The target is a bacterial nucleotidyltransferase family protein.

Target sequence: MEVRSIESVIRALNDAGVRYLIAGGVAVVAHGYVRYTADLDLILELTDENLHPAVAALTGLGYRPTAPVPLEAFADGPTRAEWVRSKGLTVLSLFSPQHPKTVVDLFVEEPLDFTRAFASAASIEVAAGLPATFVGLDDLLDLKRRAGRPKDHIDIDHLNKIREGRSNA

Starting binder sequence: NKSQKLISQMAIKILFFIFKLEEGELEDEEEAREYFNELVNEFEEAIKNPEDVKELFKEFKKTLKEAFKEFIGKKEKEE

Backbone model:
Amino acid sequence: MEVRSIESVIRALNDAGVRYLIAGGVAVVAHGYVRYTADLDLILELTDENLHPAVAALTGLGYRPTAPVPLEAFADGPTRAEWVRSKGLTVLSLFSPQHPKTVVDLFVEEPLDFTRAFASAASIEVAAGLPATFVGLDDLLDLKRRAGRPKDHIDIDHLNKIREGRSNA
Amino acid sequence: NKSQKLISQMAIKILFFIFKLEEGELEDEEEAREYFNELVNEFEEAIKNPEDVKELFKEFKKTLKEAFKEFIGKKEKEE
């Protein structure tokens, strides 16, 4: 991924007042386990008030779904529900010609209670004057446990060791 | 929690350094070396923190050095 692209996405979301949580591999790193990751995974609050500015911000950066659907359709709740029911589509991957090395993945359904998770979020500056909102550690661990892939168990083991080291201090 | 924020910021800085190296956002060895030296200095100051984070910062410094060594090796092959 390019650092300029990650910063551009975060800045555009922040400037638009979008409520989001960074999850996945970048959130694993944000909690202290440095490992390679290739995608920017986002949990959005799935309300009309949040999704319209989110879609506008991502569209302004040239982002489009890799699936044959318009990005605007993501803002429509019945459409998202149909994607899950008919296609098993739980993540919408976005690609931009302006940011060709930074894929953005959107959760199609809320994988957690967004309001509760947002209240427990980690706010971390990723560049000077650029705060980013990350899913909290406990929520990240829960997301990894549900996913249950071999790499998710590796992430869980490392994150648990880091948390145990801090709790014992 | 100051230790948690420091851990998070350092870990992100390492990831972003790796991305800058891989994607060519650091154009030459001199620029990459300056960036690397600044990060190492920050980590050396952080190692003076409480013992509970000292081992993690040592692992961060090792990761940073390995990423930089790999970048130098790639530059030598390109010549």

All structures here are computed rather than measured, so every effect on binding is a prediction.

Each mutant is built from and compared with the reference, the best design so far. Judged against the starting binder, A11V, L15F and F19Y together confer greatly diminished predicted binding. All lie in the binder's first helix. V11 only grazes target V29, against which the alanine rests. F15 adds contacts with target M1 and V34, while Y19 gives up target I6 but meets Y36 and hydrogen-bonds to the T37 backbone. Nearby, binder E23 loses its backbone hydrogen bond to target M1. The larger side chains may unsettle the helix, though no one change can be blamed.

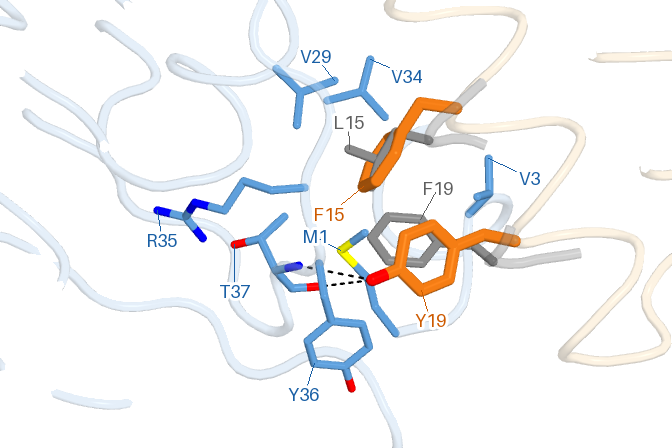
F19Y and L15F near target M1, V29, Y36 and T37, with old side chains gray, new ones orange and target residues blue. Here and below, any dashes link polar atoms that lie close in one sampled model; a bond that most other predictions lack is treated as absent in the text.

Predicted binding after A11K, F16D and K20R is much weaker, and the model cannot place the binder reliably. In the reference, binder F16 lies against target V3, I6 and V126, while K20 touches V3. Charges at 11 and 16 would have to shed water to sit against these nonpolar side chains, a likely cost.

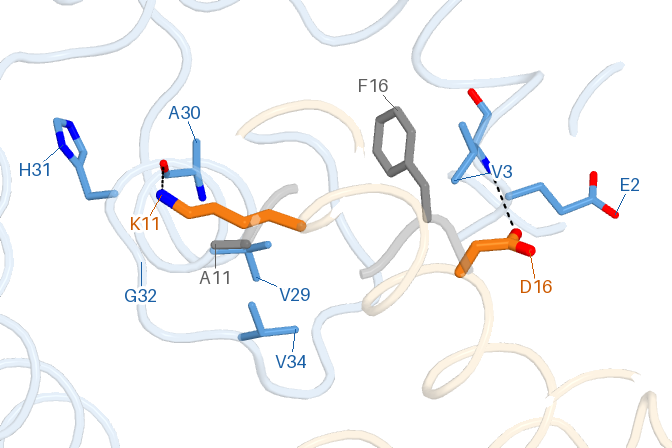
A11K and F16D, with target V3, V29, G32 and V34.

F16L, E25R and L56N are expected to make the binder bind far worse, again with no dependable arrangement. Binder E25, in the loop after the first helix, hydrogen-bonds to the backbone of target V3 and R4, and arginine cannot accept such bonds. Asparagine puts a polar group where L56, in the third helix, leans on target I162. Either could outweigh the milder, still hydrophobic change at 16.

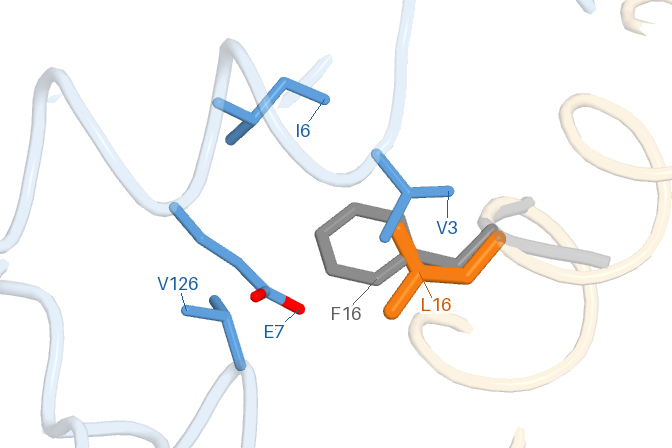
F16L beside target V3, I6, E7 and V126.

The L15R, K20Q, E23Y mutant is predicted to engage the target far less strongly than the reference. Its position on the target is uncertain, so only the old contacts offer clues. Binder L15 rests on target V29 and T37, probably a poor setting for a charge, and tyrosine cannot keep the salt bridge between binder E23 and target K101.

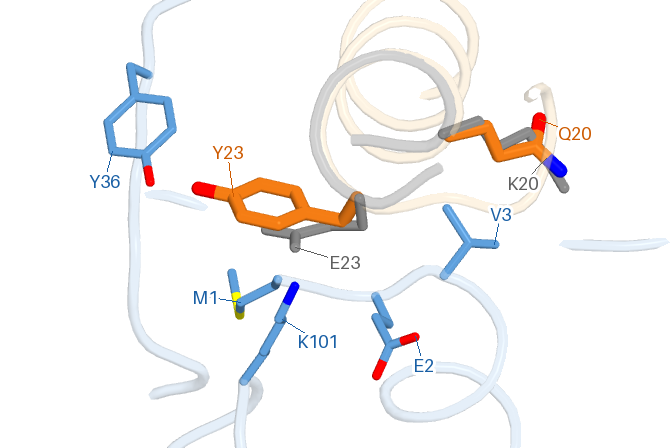
E23Y and K20Q laid onto the reference pose, near target M1, E2, V3 and K101.

Modelled with the target, the I12M, L15F, F16W mutant appears to be a much weaker binder. Binder I12 nestles among target A30, I124, V126 and F134, whereas methionine leaves I124 and F134 and reaches V29. F15 adds target I6. W16 gains target E7 and a backbone hydrogen bond to V126 but loses V3, and binder F19 slips off target M1 and I6. Added bulk seems to disturb the existing fit.

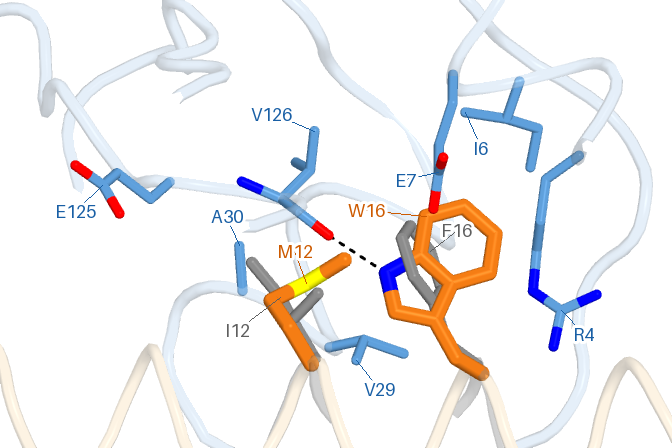
I12M and F16W among target I6, E7, V29, A30 and V126.

With S8L, F19W and E23Y, predicted binding deteriorates sharply and no reliable complex emerges. Leucine lacks the hydroxyl that suits binder S8 to hydrogen bonding with the backbone of target A30. Tryptophan may be too large where F19 meets target M1, V3 and I6, and the charge pairing with target K101 is again removed.

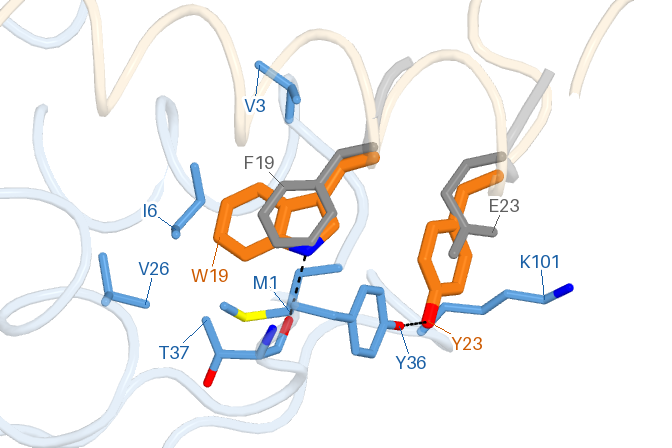
F19W and E23Y, with target M1, V3, I6 and K101.

Judged against the reference, I12R, K20R, E23D and L56F confer greatly diminished predicted binding. The model settles on no trustworthy placement. I12R is a natural suspect, since it brings a long, charged side chain to the hydrophobic patch around target V126 and F134, but its effect cannot be separated from the others.

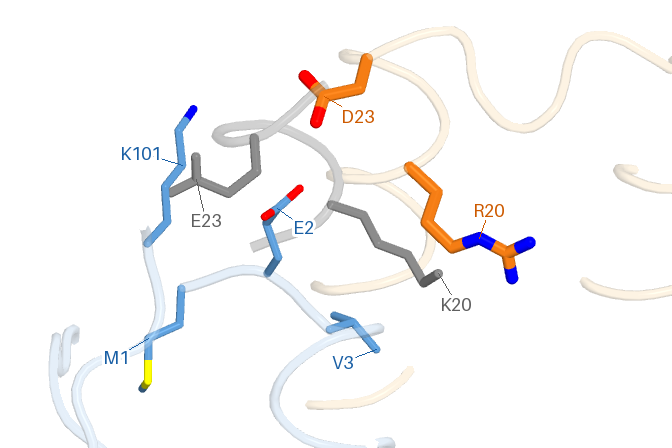
E23D and K20R laid onto the reference pose, beside target M1, E2, V3 and K101.

Predicted binding after S8N, I14M and E23Y is weaker. N8 still touches target I124 but loses the hydrogen bond to A30, and M14 keeps the contact with target V34. Y23 retains the bond to the target M1 backbone but merely lies against K101, without a salt bridge. These polar losses, along with binder L15 leaving target T37, may account for the decline.

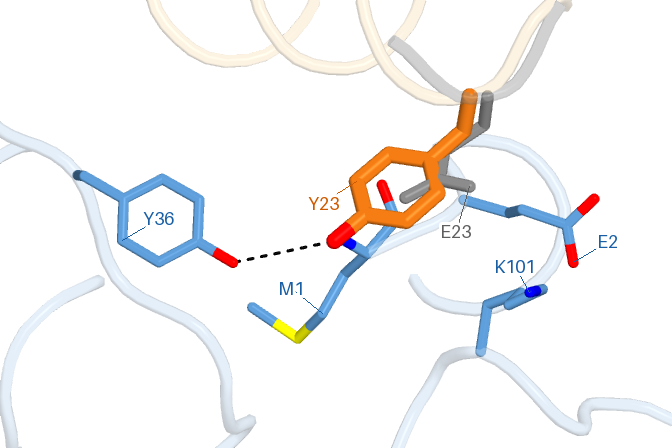
E23Y near target M1, E2, Y36 and K101.

I14L, K20R and E23N are expected to make the binder bind better, and this mutant becomes the reference. L14 preserves the contact with target V34. R20 stays on target V3 and also forms a salt bridge with E7, which the lysine does not. N23 keeps the backbone bond to target M1 and exchanges the K101 salt bridge for a hydrogen bond. A charge at 23 thus seems dispensable when an amide serves both partners. K20R also appears in two earlier losing mutants, whose other changes probably did the harm.

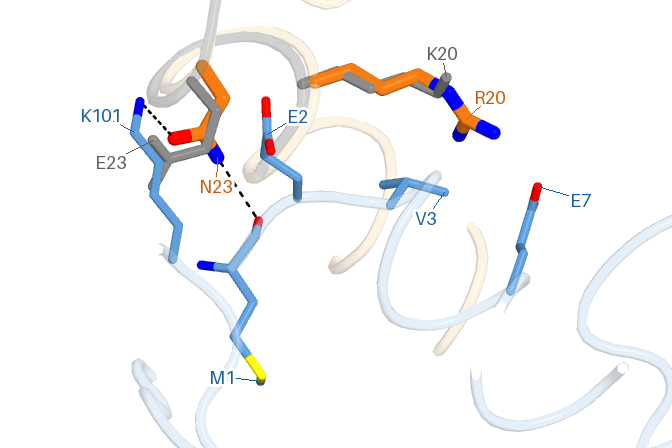
E23N and K20R, with target M1, E2, V3, E7 and K101.

The L15F, F16L, F19L, L56I mutant is predicted to engage the target more strongly than the reference, and replaces it. F15 keeps target V29 and T37 and adds M1. The leucines both release target I6, with L16 remaining on V3 and V126, and L19 on M1 and V3. I56 touches target G32 as well as I162, and binder Q4 gains a hydrogen bond to the target H31 backbone. Earlier, L15F fared badly with aromatic residues at both 16 and 19. One inference is that its ring fits best when those neighbours shrink.

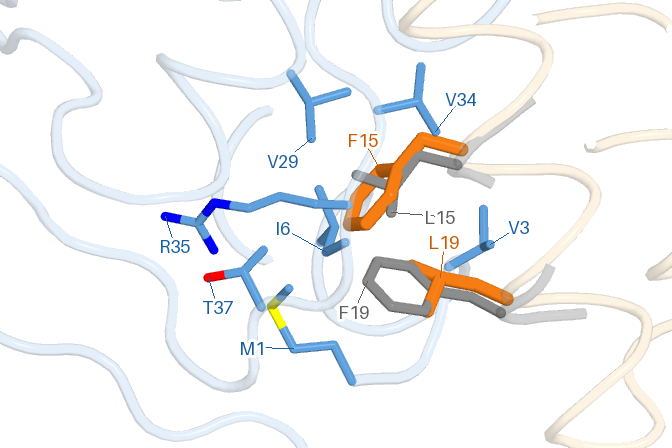
L15F and F19L among target M1, V3, I6, V29 and T37.

In the modelled complex, the Q4D, A11G, L19W, D52Q mutant looks to be a much weaker binder, and it sits differently on the target. D4 forms a salt bridge with target R166 but loses the glutamine's hydrogen bonds to H31 and R166. G11 leaves target G32, and Q52, like the aspartate, makes only glancing contact. W19 abandons target M1 and V3 for I6, A38 and T102. Its bulk may drive the shift, while glycine may loosen the helix.

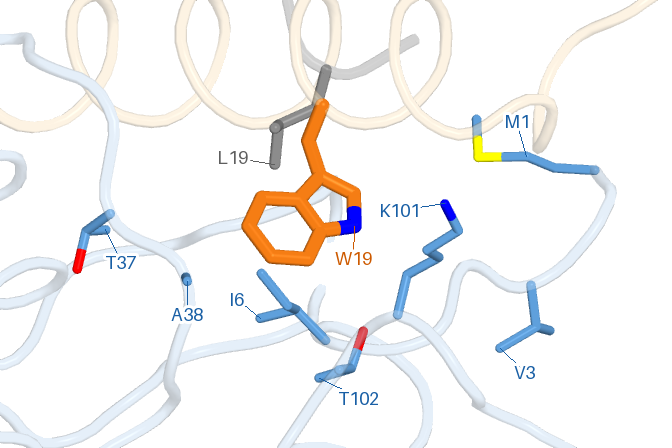
L19W, with target M1, V3, I6, A38 and T102.

With F15M, E25S and I56P, predicted binding falls steeply and the binder's placement becomes uncertain. Methionine removes the ring lying on target M1, V29 and T37. Serine is probably too short to reach the target V3 and R4 backbone, and proline is likely to distort the third helix where it meets target I162.

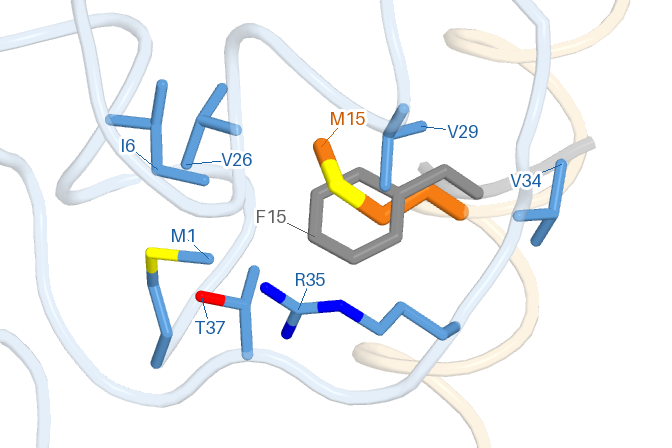
F15M near target M1, V29, V34 and T37.

Judged against the reference, A11Y, I56W and F60K confer greatly diminished predicted binding. Y11 touches target G32 and V34, but neither W56 nor K60 holds a lasting contact. The third helix thereby gives up the packing of I56 on target G32 and I162, and of F60 on G32 and V34. The hydrogen bonds to target H31 and K101 also disappear. The tyrosine may be wedging into space that these nonpolar contacts need.

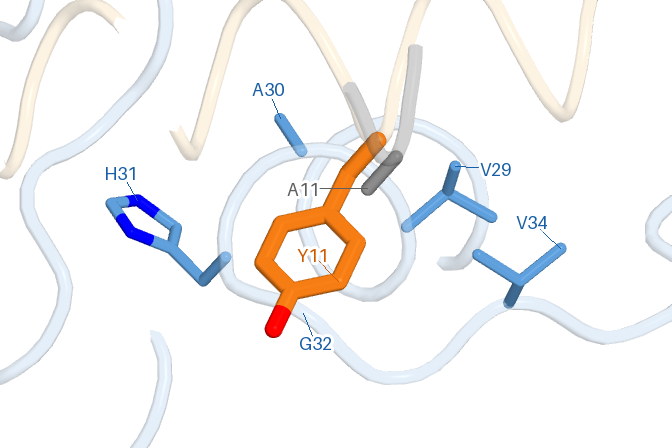
A11Y beside target V29, G32 and V34.

Predicted binding after N1D, M10R and T63V is stronger, and all are carried into the new reference. At the binder's N-terminus, D1 forms a salt bridge with target R166, where asparagine has no stable partner. Position 10 makes no lasting target contact before or after, and V63, in the third helix, only brushes target V34. The salt bridge is the most visible explanation, although it is not tested alone.

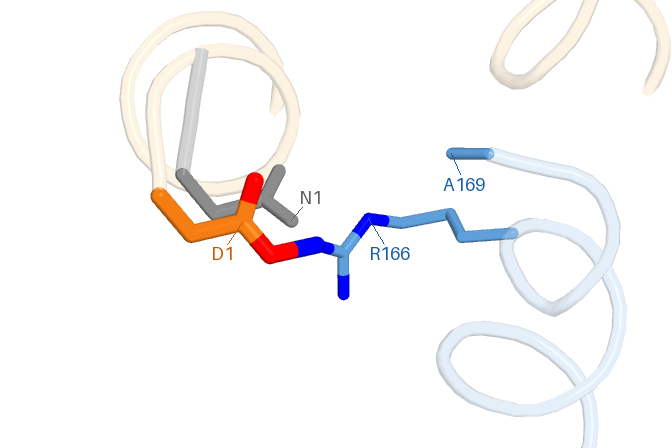
N1D near target R166 and A169.

S3G, A11G and E25A are expected to make the binder bind far worse, with no reliable complex to inspect. Binder S3 and A11 only skim the target in the reference, so the glycines may act mainly by destabilizing the first helix. Alanine at 25 removes the carboxylate suited to the backbone of target V3 and R4.

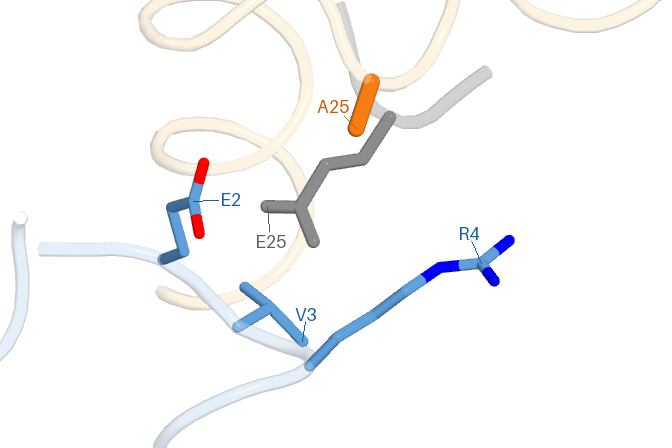
E25A, with target E2, V3 and R4.

The E25D, P50Y, D52E mutant is predicted to engage the target less strongly than the reference. D25 keeps the negative charge but, one carbon shorter, loses the backbone bonds to target V3 and R4 while staying near the like-charged E2. Reach therefore seems to matter here. Y50, in a loop, gains contact with target G165 and R166, and E52 moves from target A169 to K161, close to the acidic E164. The salt bridges of binder D1 and R20 are both lost, which may add to the cost.

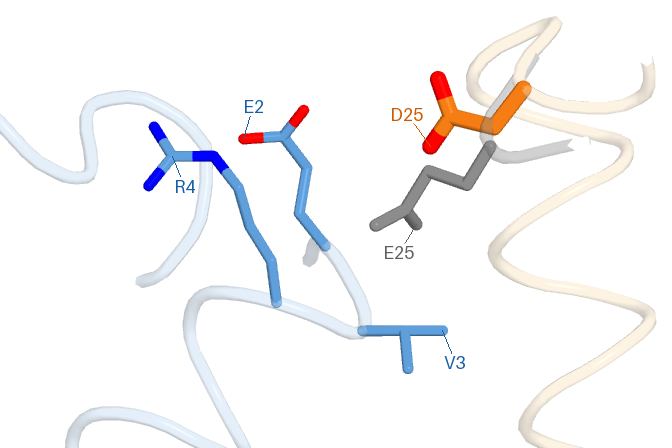
E25D beside target E2, V3 and R4.

With A11V, R20Q, E25K and F60R, predicted binding deteriorates greatly, and the model finds no convincing placement. Glutamine cannot keep the salt bridge to target E7, lysine cannot accept the backbone hydrogen bonds at 25, and arginine puts a charge where F60 covers target G32 and V34. Valine at 11 is also a poorer helix former than alanine. Any of these may contribute.

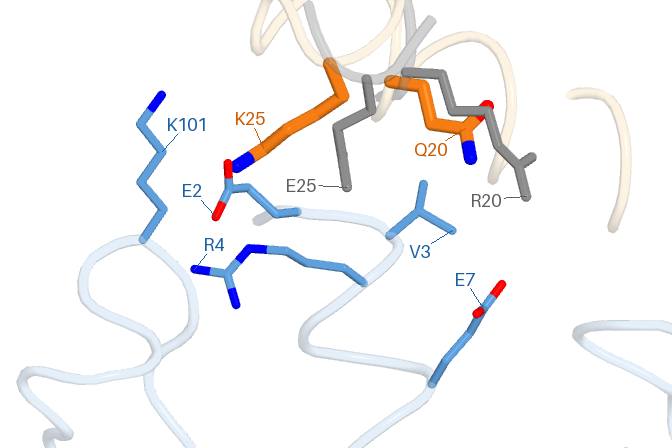
E25K and R20Q laid onto the reference pose, near target E2, V3, R4 and E7.

The best design overall carries N1D, M10R, I14L, L15F, F16L, F19L, K20R, E23N, L56I and T63V. It is predicted to bind far better than the starting binder, through a confidently modelled interface.

Final binder sequence: DKSQKLISQRAIKLFLFILRLENGELEDEEEAREYFNELVNEFEEAIKNPEDVKEIFKEFKKVLKEAFKEFIGKKEKEE

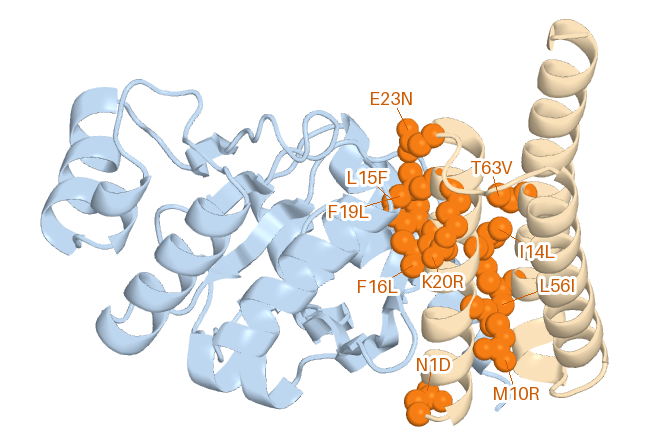
The whole final complex, with the target pale blue, the binder pale orange and side chains that differ from the start as orange spheres.

Because changes always come in groups, the preferences at single positions are inferences. The predictions favor a first helix with a closely fitted hydrophobic face: I12 on target A30, I124, V126 and F134, L14 on V34, and F15 on M1, V29 and T37. Next to that ring, they favor leucines at 16 and 19, covering target V3, V126 and M1. The third helix supports this face with I56 on target I162 and F60 on G32 and V34.

Around this core, the predictions favor polar side chains of the right reach. Binder D1 pairs with target R166, Q4 bonds to H31 and R166, and the small S8 bonds to the A30 backbone. Further along, binder R20 pairs with target E7, N23 links M1 and K101, and E25 holds the backbone of V3 and R4. Every mutant that replaces binder A11 or E25 is predicted to bind worse, so both are best kept. The models also argue against charges on the hydrophobic face, tryptophan at 16, 19 or 56, tyrosine at 23, and glycine or proline within the binding helices.